Interviewer: What surface of the target does the binder cover?

Designer: The target is the toxin CcdB from Sphingomonas. The binder, an antibody Fv, lays its heavy chain across a largely hydrophobic patch with an acidic rim, while its light chain meets a neighbouring turn bearing charged side chains. All structures and binding effects here are computed, not measured.

Interviewer: The target sequence is: MAQFDVYRTPDGQLILDCQADSLGFLGSRLVVPLMRLEEAPPRRARLNPMFDIEGERYAMVTQFAAALSRGALQTYIADLSAYRFDIIGAFDMMLTGV

The starting design is: VH: QVQLVQSGAEVKKPGASVKVSCKASGYTDDIYYMHWVRQAPGQGLEWMGRIPWYSDYIKYAPRLQDRVTMTRDTSTSTVYMELSSLRSEDTAVYYCARQPFGPFAMLNNEAYWGQGTTVTVSS VL: DVVMTQSPLSLPVTLGQPASISCKSSQSVLSKHGSTWLNWFQQRPGQSPRRLIYKASNRASGVPDRFSGSGSGTDFTLKISRVEAEDVGVYYCMQDLYIPYTFGQGTRLEIK

Predicted structure:
């Protein structure tokens, strides 16, 4: 379980684990949904970066961030750590508006 | 607590249209689908379609897709279902039902149902 | 369309006794990701439907533990361990994996 790992929920949804590794001792994880582009809200450029996961395009829907229990993250799918700057930039936009 | 309040009963003639509203009250999140389900007198339940709050990715039951239109008004927290070219077999109680999506469903997967709207189609 | 077939359609039960309702789907409702998209609803007389069970075996919030769901693939069962007077109503299974989402015909539970 590491920052920017992607999990699949029981409902088949993809969620991005954004929790810093140094805060892994907390009982909760800060997660953001990854939604297929056709199903996602209208994208805003910096707020909602796009990733290719298993051949499908997904939007990071940062405005739908939530906290989940550690135990909710069961089915590992992918690692998005290569896109660290895009993900952090999305949170910067969410927190500051710039 | 989310409450879903639907518009009142309607009596329509064959060939007319009906538009049923479903207004959410209380604090609502943006991560849900609104479903429409109908029940003819003495019959079971039929799913009509779903509309997400956050996009235009609407899904209709194929049997109804040529006659049903679902819309939303974000300023009033209201969704609408319009059924056109009404027939006597469209006589039913029409329900809206809200289902959470994404991480919110993992926190609280509670479905809420409106009280139902009776639509009677008679000549 | 996925056809959901319930049995029995009418279920008279003595108060305090167990009840069991079967639901069979015309094709598997197990998703490629391992989740089973099978729900059970209760509709008391004159009321809107209420979800009892989701994902085949999970009780919805506020549903008494006397209700349980089981099954996989195409065969599912709703059990009530001890029927109470408030359990009178119609019970529906429903699949929400494939569009259109479809319900069973309903099972009317009555106290005899």
């Amino acid at each position: 379980m590491a920052q920017f790992d992607v999990y699949r929920t029981p409902d088949g949804q993809l969620i991005l684990d954004c929790q810093a590794d140094s805060l892994g001792f907390l009982g909760s994880r800060l997660v953001v949904p990854l939604m297929r582009l056709e199903e996602a809200p209208p994208r805003r450029a910096r707020l909602n970066p796009m990733f290719d996961i298993e051949g499908e395009r997904y939007a990071m829907v940062t405005q739908f961030a939530a906290a989940l229990s550690r135990g909710a993250l069961q089915t590992y799918i992918a690692d998005l750590s290569a896109y660290r700057f895009d993900i952090i930039g999305a949170f910067d936009m969410m927190l500051t508006g710039v | 607590q989310v409450q879903l309040v639907q518009s009142g009963a309607e009596v329509k003639k064959p060939g007319a249209s009906v538009k049923v509203s479903c207004k959410a009250s209380g604090y609502t999140d943006d991560i849900y689908y609104m479903h429409w389900v109908r029940q003819a007198p003495g019959q079971g339940l039929e799913w009509m379609g779903r509309i997400p709050w956050y996009s235009d990715y609407i899904k209709y039951a194929p049997r109804l897709q040529d006659r049903v239109t679902m819309t939303r008004d974000t300023s009033t927290s209201t969704v609408y279902m319009e059924l056109s070219s009404l027939r006597s077999e469209d006589t039913a109680v029409y329900y809206c039902a809200r289902q959470p999506f994404g991480p919110f469903a993992m926190l609280n997967n509670e479905a809420y149902w409106g009280q139902g709207t009776t639509v009677t189609v008679s000549s | 369309d996925v056809v959901m077939t319930q049995s029995p359609l009418s279920l008279p039960v003595t108060l305090g006794q167990p009840a069991s309702i079967s639901c069979k789907s015309s094709q598997s409702v197990l998703s490629k990701h391992g989740s089973t998209w099978l729900n059970w609803f209760q509709q008391r007389p004159g009321q809107s439907p209420r979800r009892l069970i989701y994902k085949a075996s999970n009780r919805a919030s506020g549903v008494p533990d006397r209700f349980s769901g089981s099954g996989s693939g195409t065969d599912f069962t709703l059990k009530i361990s001890r029927v109470e007077a408030e359990d009178v109503g119609v019970y529906y299974c429903m699949q929400d994996l494939y569009i259109p989402y479809t319900f069973g015909q309903g099972t009317r539970l009555e106290i005899k």

Numbering runs sequentially along each chain, with binder residues marked heavy or light. How does predicted affinity change with heavy Y57V and heavy G102Y?

Designer: Predicted affinity falls sharply. Heavy Tyr57 starts against target Glu38 and Glu39, hydrogen bonding to the former, while heavy Gly102 grazes target Gln13. Valine cannot make that bond, and tyrosine may crowd the glycine's space, but this candidate has no reliable pose to check.

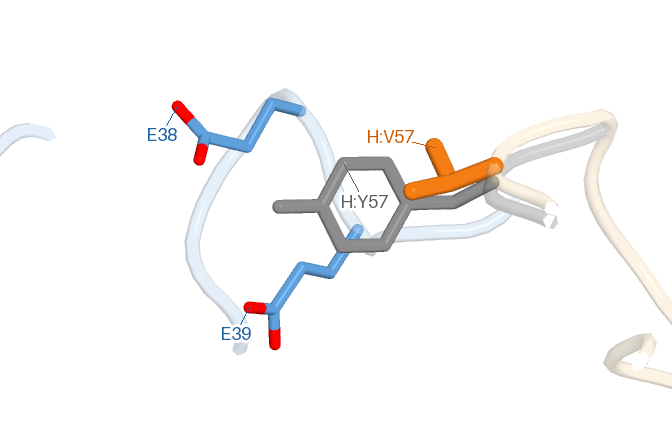
Heavy Y57V laid onto the earlier pose, with the old side chain gray, the new one orange, and target Glu38 and Glu39 blue. The close-ups each come from a single predicted structure, whose polar contacts are dashed; a bond that most other predictions lack is treated as absent in the text.

Interviewer: Characterise the outcome of heavy D30W with heavy S55G.

Designer: Predicted binding is badly impaired. In the start, heavy Asp30 rests on target Phe64, and heavy Ser55 skims target Glu39, Ala40 and Pro41. The new contacts are uncertain; added bulk or a more flexible loop could be responsible.

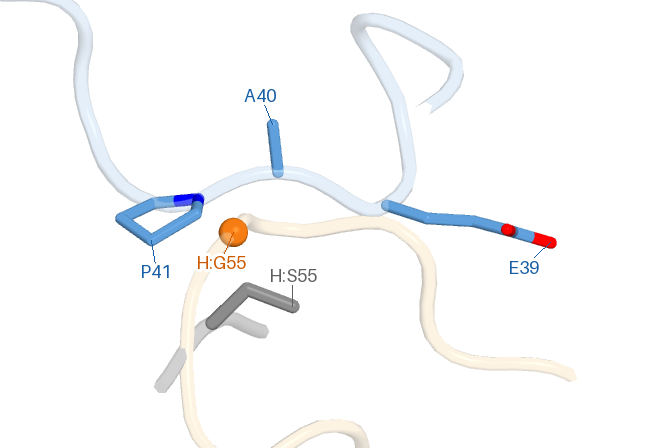
Heavy S55G beside target Glu39, Ala40 and Pro41.

Interviewer: What do heavy Y54F and heavy L107I do to the strength of the complex?

Designer: They are predicted to strengthen it, and both enter the running best. Heavy Phe54 keeps the tyrosine's contacts with target Met35, Pro41 and Phe64, nonpolar neighbours that may prefer a ring without a hydroxyl. Heavy Ile107 touches target Leu68 as leucine does, and heavy Phe101 gains target Pro33. Neither substitution can take sole credit.

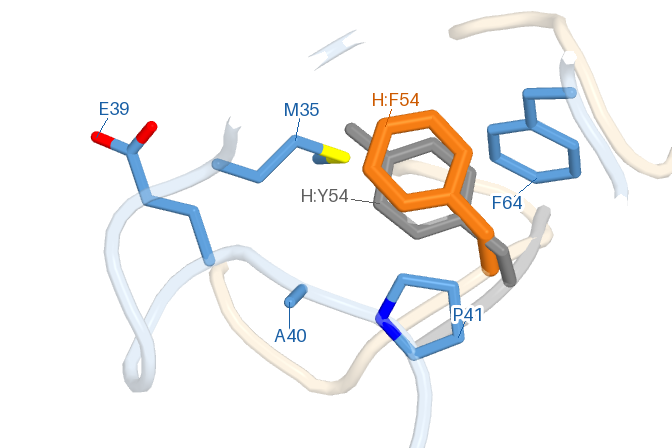
Heavy Y54F among target Met35, Pro41 and Phe64.

Interviewer: Do heavy Y57S and light S35R disrupt association?

Designer: Yes, modelled association is severely disrupted. Serine probably cannot replace heavy Tyr57 against target Glu38 and Glu39, and arginine is much longer than light Ser35, which hydrogen bonds to the backbone of target Pro10. With no dependable pose, either could be the cause.

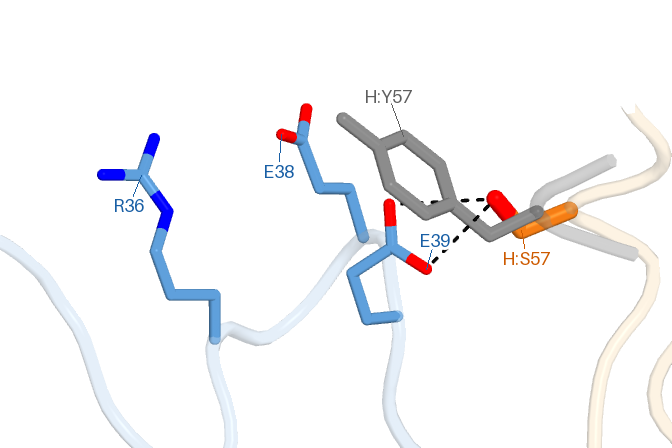
Heavy Y57S near target Arg36, Glu38 and Glu39.

Interviewer: Does the candidate with heavy S55H and heavy M106H hold on more tightly?

Designer: Seemingly not; its predicted grip loosens greatly. In the running best, heavy Ser55 hydrogen bonds to the backbone of target Glu39, and heavy Met106 lies against target Thr9 and Leu68. A rigid, polar ring may fit either place poorly, though the candidate's placement is unresolved.

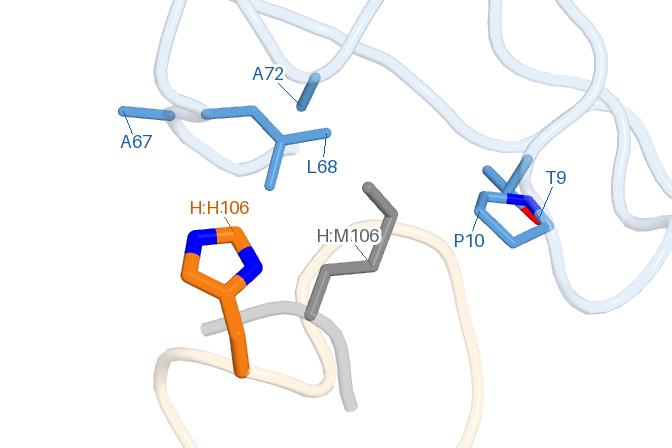
Heavy M106H laid onto the earlier pose, near target Thr9, Pro10, Leu68 and Ala72.

Interviewer: Describe the change in affinity from heavy S55V with heavy F101M.

Designer: Predicted affinity drops steeply. Valine lacks the hydroxyl that bonds to target Glu39, and methionine gives up the flat ring covering target Gln13, Pro33 and Met35. Both losses plausibly matter, but no trustworthy pose shows where the replacements sit.

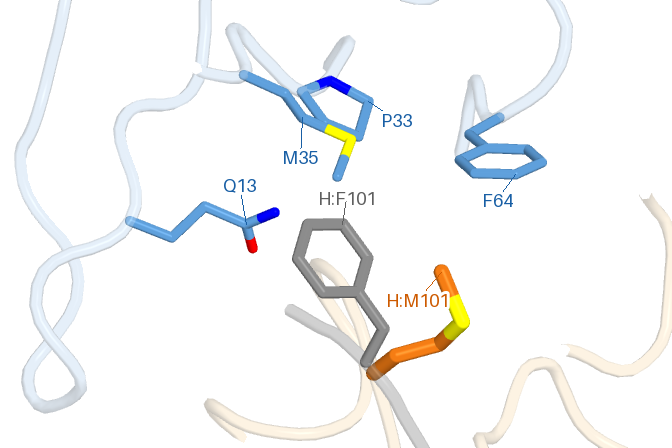
Heavy F101M with target Gln13, Pro33, Met35 and Phe64.

Interviewer: What is the binding outcome of heavy Y57N with heavy G102Q?

Designer: Impaired binding is predicted. Heavy Asn57 hardly reaches target Glu38 and Glu39, losing the tyrosine's packing and hydrogen bond. Heavy Gln102 merely trades a glancing contact with target Gln13 for one with Asp11. Heavy Phe104 gains target Pro33 while heavy Met106 loses Thr9, so little seems to compensate.

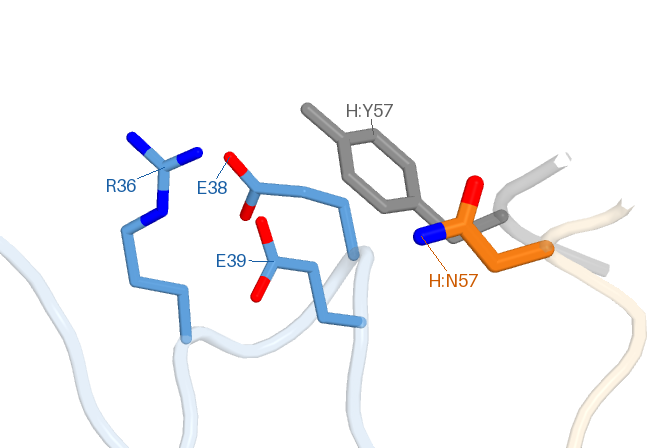
Heavy Y57N near target Arg36, Glu38 and Glu39.

Interviewer: How do light S35V and light K55Y affect the complex's strength?

Designer: Nothing notable is predicted, so neither is kept. Light Val35 still touches target Pro10 but loses the backbone hydrogen bond. Light Tyr55 leans on that proline, replacing lysine's salt bridge to target Asp11, and light His33 loses target Gly12. Gains may offset this: the heavy Gly102 backbone bonds to target Asp11, and heavy Met106 reaches target Pro10.

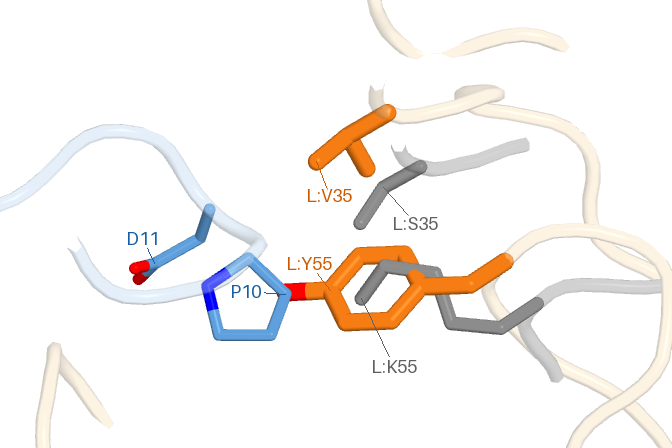
Light S35V and K55Y beside target Pro10 and Asp11.

Interviewer: Is the hold tighter with light S31N and light H33Y?

Designer: Seemingly yes; the predicted grip tightens, and both join the running best. Light Asn31 hydrogen bonds to the backbone of target Pro10, which serine only brushes. Light Tyr33 keeps histidine's contacts with target Arg8 and Gly12, adding a hydrogen bond to Arg8 and packing against Pro10. The pair's longer reach appears to suit this turn.

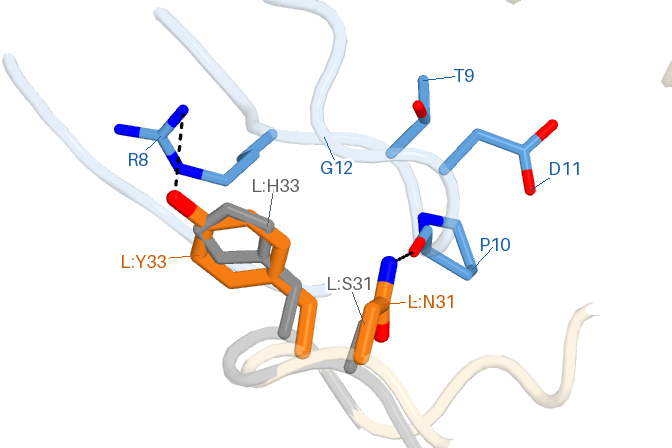
Light H33Y and S31N along target Arg8 through Gly12.

Interviewer: What happens to affinity with light Y33K and light K55S?

Designer: Computed affinity falls a long way. Light Lys33 finds a salt bridge to target Glu56 and a hydrogen bond to Tyr58, but leaves Pro10 and Gly12. It still contacts target Arg8, bringing two positive charges together, which may be costly. Light Ser55 exchanges the salt bridge to target Asp11 for packing and a backbone bond at Pro10. Several heavy chain contacts also rearrange.

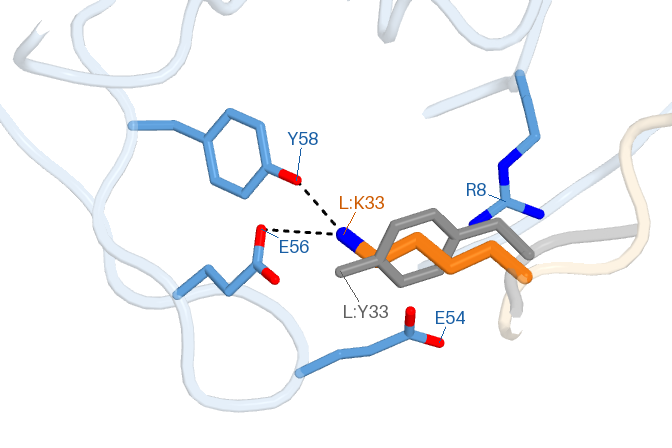
Light Y33K, with the old binder laid onto the new pose, near target Arg8, Glu56 and Tyr58.

Interviewer: Characterise binding after heavy P103S with light S35Y.

Designer: It is greatly impaired in the prediction. Heavy Pro103 sits against target Gln13 and Ile15, whereas serine scarcely meets them, probably leaving the patch underfilled. Light Tyr35 retains contact with target Pro10 but loses the hydrogen bond that light Ser35 now makes to target Asp11.

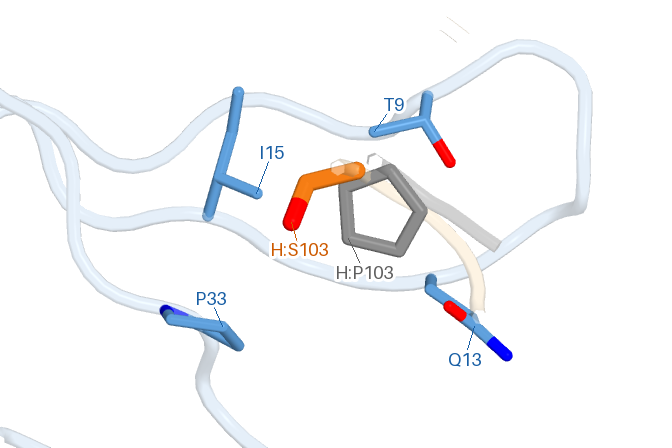
Heavy P103S near target Thr9, Gln13, Ile15 and Pro33.

Interviewer: What do heavy Y57H and heavy I107W do to the complex?

Designer: They are expected to weaken it. Heavy His57 stays against target Glu38 and Glu39 without tyrosine's hydrogen bond. Heavy Trp107 meets target Ala67 instead of Leu68, while heavy Phe101, Pro103 and Phe104 each lose a contact, suggesting that the large ring displaces their loop.

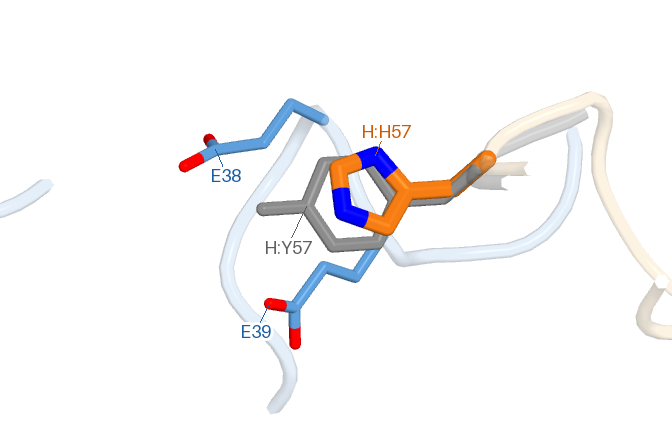
Heavy Y57H beside target Glu38 and Glu39.

Interviewer: Is association disrupted by heavy I107L with light S35L?

Designer: Yes, the predicted disruption is large. Heavy Leu107 loses steady contact with target Leu68, and heavy Pro103 leaves target Gln13. Light Leu35 touches target Pro10 and Asp11, putting a greasy group against the carboxylate where serine offers a hydrogen bond. That may be unfavorable, but its share is not isolated.

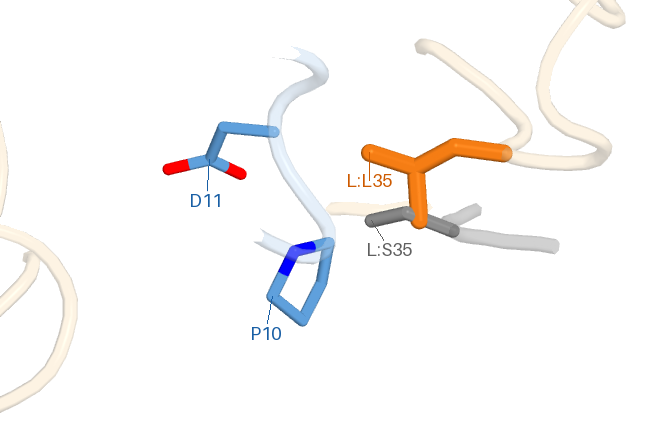
Light S35L beside target Pro10 and Asp11.

Interviewer: Does the candidate with heavy P103I and light S35T grip more tightly?

Designer: Seemingly yes; predicted binding improves, and it becomes the running best. In place of proline's packing against target Gln13 and Ile15, heavy Ile103 makes a backbone hydrogen bond to Gln13 and touches Pro33. Unlike proline, it has a backbone NH to donate, which may help. Light Thr35 keeps the bond to target Asp11 and swaps packing against Pro10 for a bond to its backbone. Heavy Asp30 loses target Phe64.

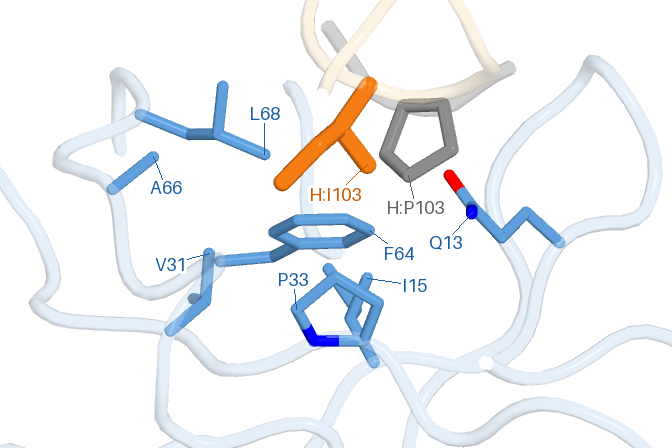
Heavy P103I among target Gln13, Ile15, Val31 and Pro33.

Interviewer: How does affinity respond to heavy I103L with heavy F104Y?

Designer: Predicted affinity falls. Heavy Leu103 keeps isoleucine's contacts and adds target Val31, Ala66 and Leu68. Heavy Tyr104 stays on target Phe64, adds Ala66, and bonds to the backbones of Phe64 and Ala65. Heavy Met106 gains target Leu68, while light Thr35 gains packing against target Pro10 but loses its bond to Asp11. These mostly richer contacts do not explain the decline.

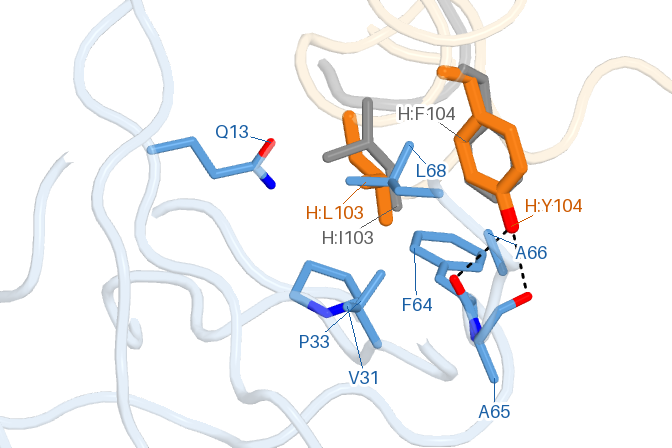
Heavy I103L and F104Y with target Gln13, Pro33, Phe64, Ala65 and Ala66.

Interviewer: Which design comes out best overall?

Designer: The one carrying heavy Y54F, P103I and L107I with light S31N, H33Y and S35T. It is predicted to bind far better than the start, with a confidently modelled interface.

Its sequence is: VH: QVQLVQSGAEVKKPGASVKVSCKASGYTDDIYYMHWVRQAPGQGLEWMGRIPWFSDYIKYAPRLQDRVTMTRDTSTSTVYMELSSLRSEDTAVYYCARQPFGIFAMINNEAYWGQGTTVTVSS VL: DVVMTQSPLSLPVTLGQPASISCKSSQSVLNKYGTTWLNWFQQRPGQSPRRLIYKASNRASGVPDRFSGSGSGTDFTLKISRVEAEDVGVYYCMQDLYIPYTFGQGTRLEIK

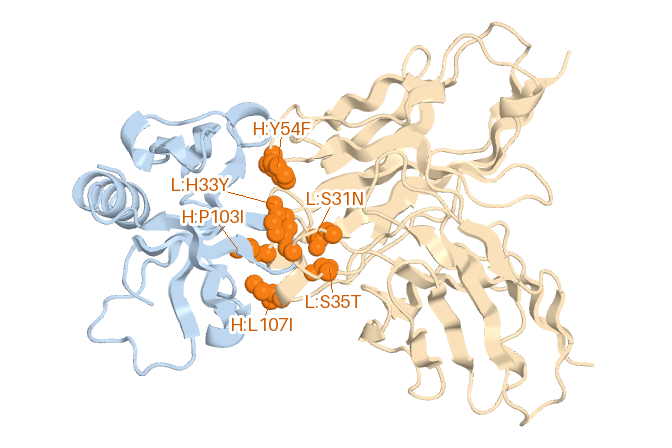
The whole final complex, with the target pale blue, the binder pale orange, and side chains differing from the start as orange spheres.

Interviewer: What does this target want from a binder?

Designer: The predictions favor nonpolar rings at heavy 54, 101 and 104 over the patch formed by target Pro33, Met35, Pro41 and Phe64. Alongside them, they favor isoleucine at heavy 103 and 107 and methionine at heavy 106. At the acidic rim, they prefer heavy Ser55, bonding to the target backbone, and heavy Tyr57. That tyrosine's packing may matter more than its hydrogen bond, which the final model lacks.

At the target turn from Arg8 to Gly12, they favor hydrogen bond donors: light Asn31, Tyr33 and a compact Thr35. Light Trp37 and Lys55 flank target Asp11, although one candidate gives up the salt bridge without a net predicted cost.

Because substitutions come in pairs, warnings about single positions remain inferences. The predictions discourage shrinking heavy Tyr57, replacing heavy Ser55 or Gly102, putting bulky residues at light 35 or heavy 107, and placing positive charge beside target Arg8. Extra contacts alone do not ensure better predicted binding.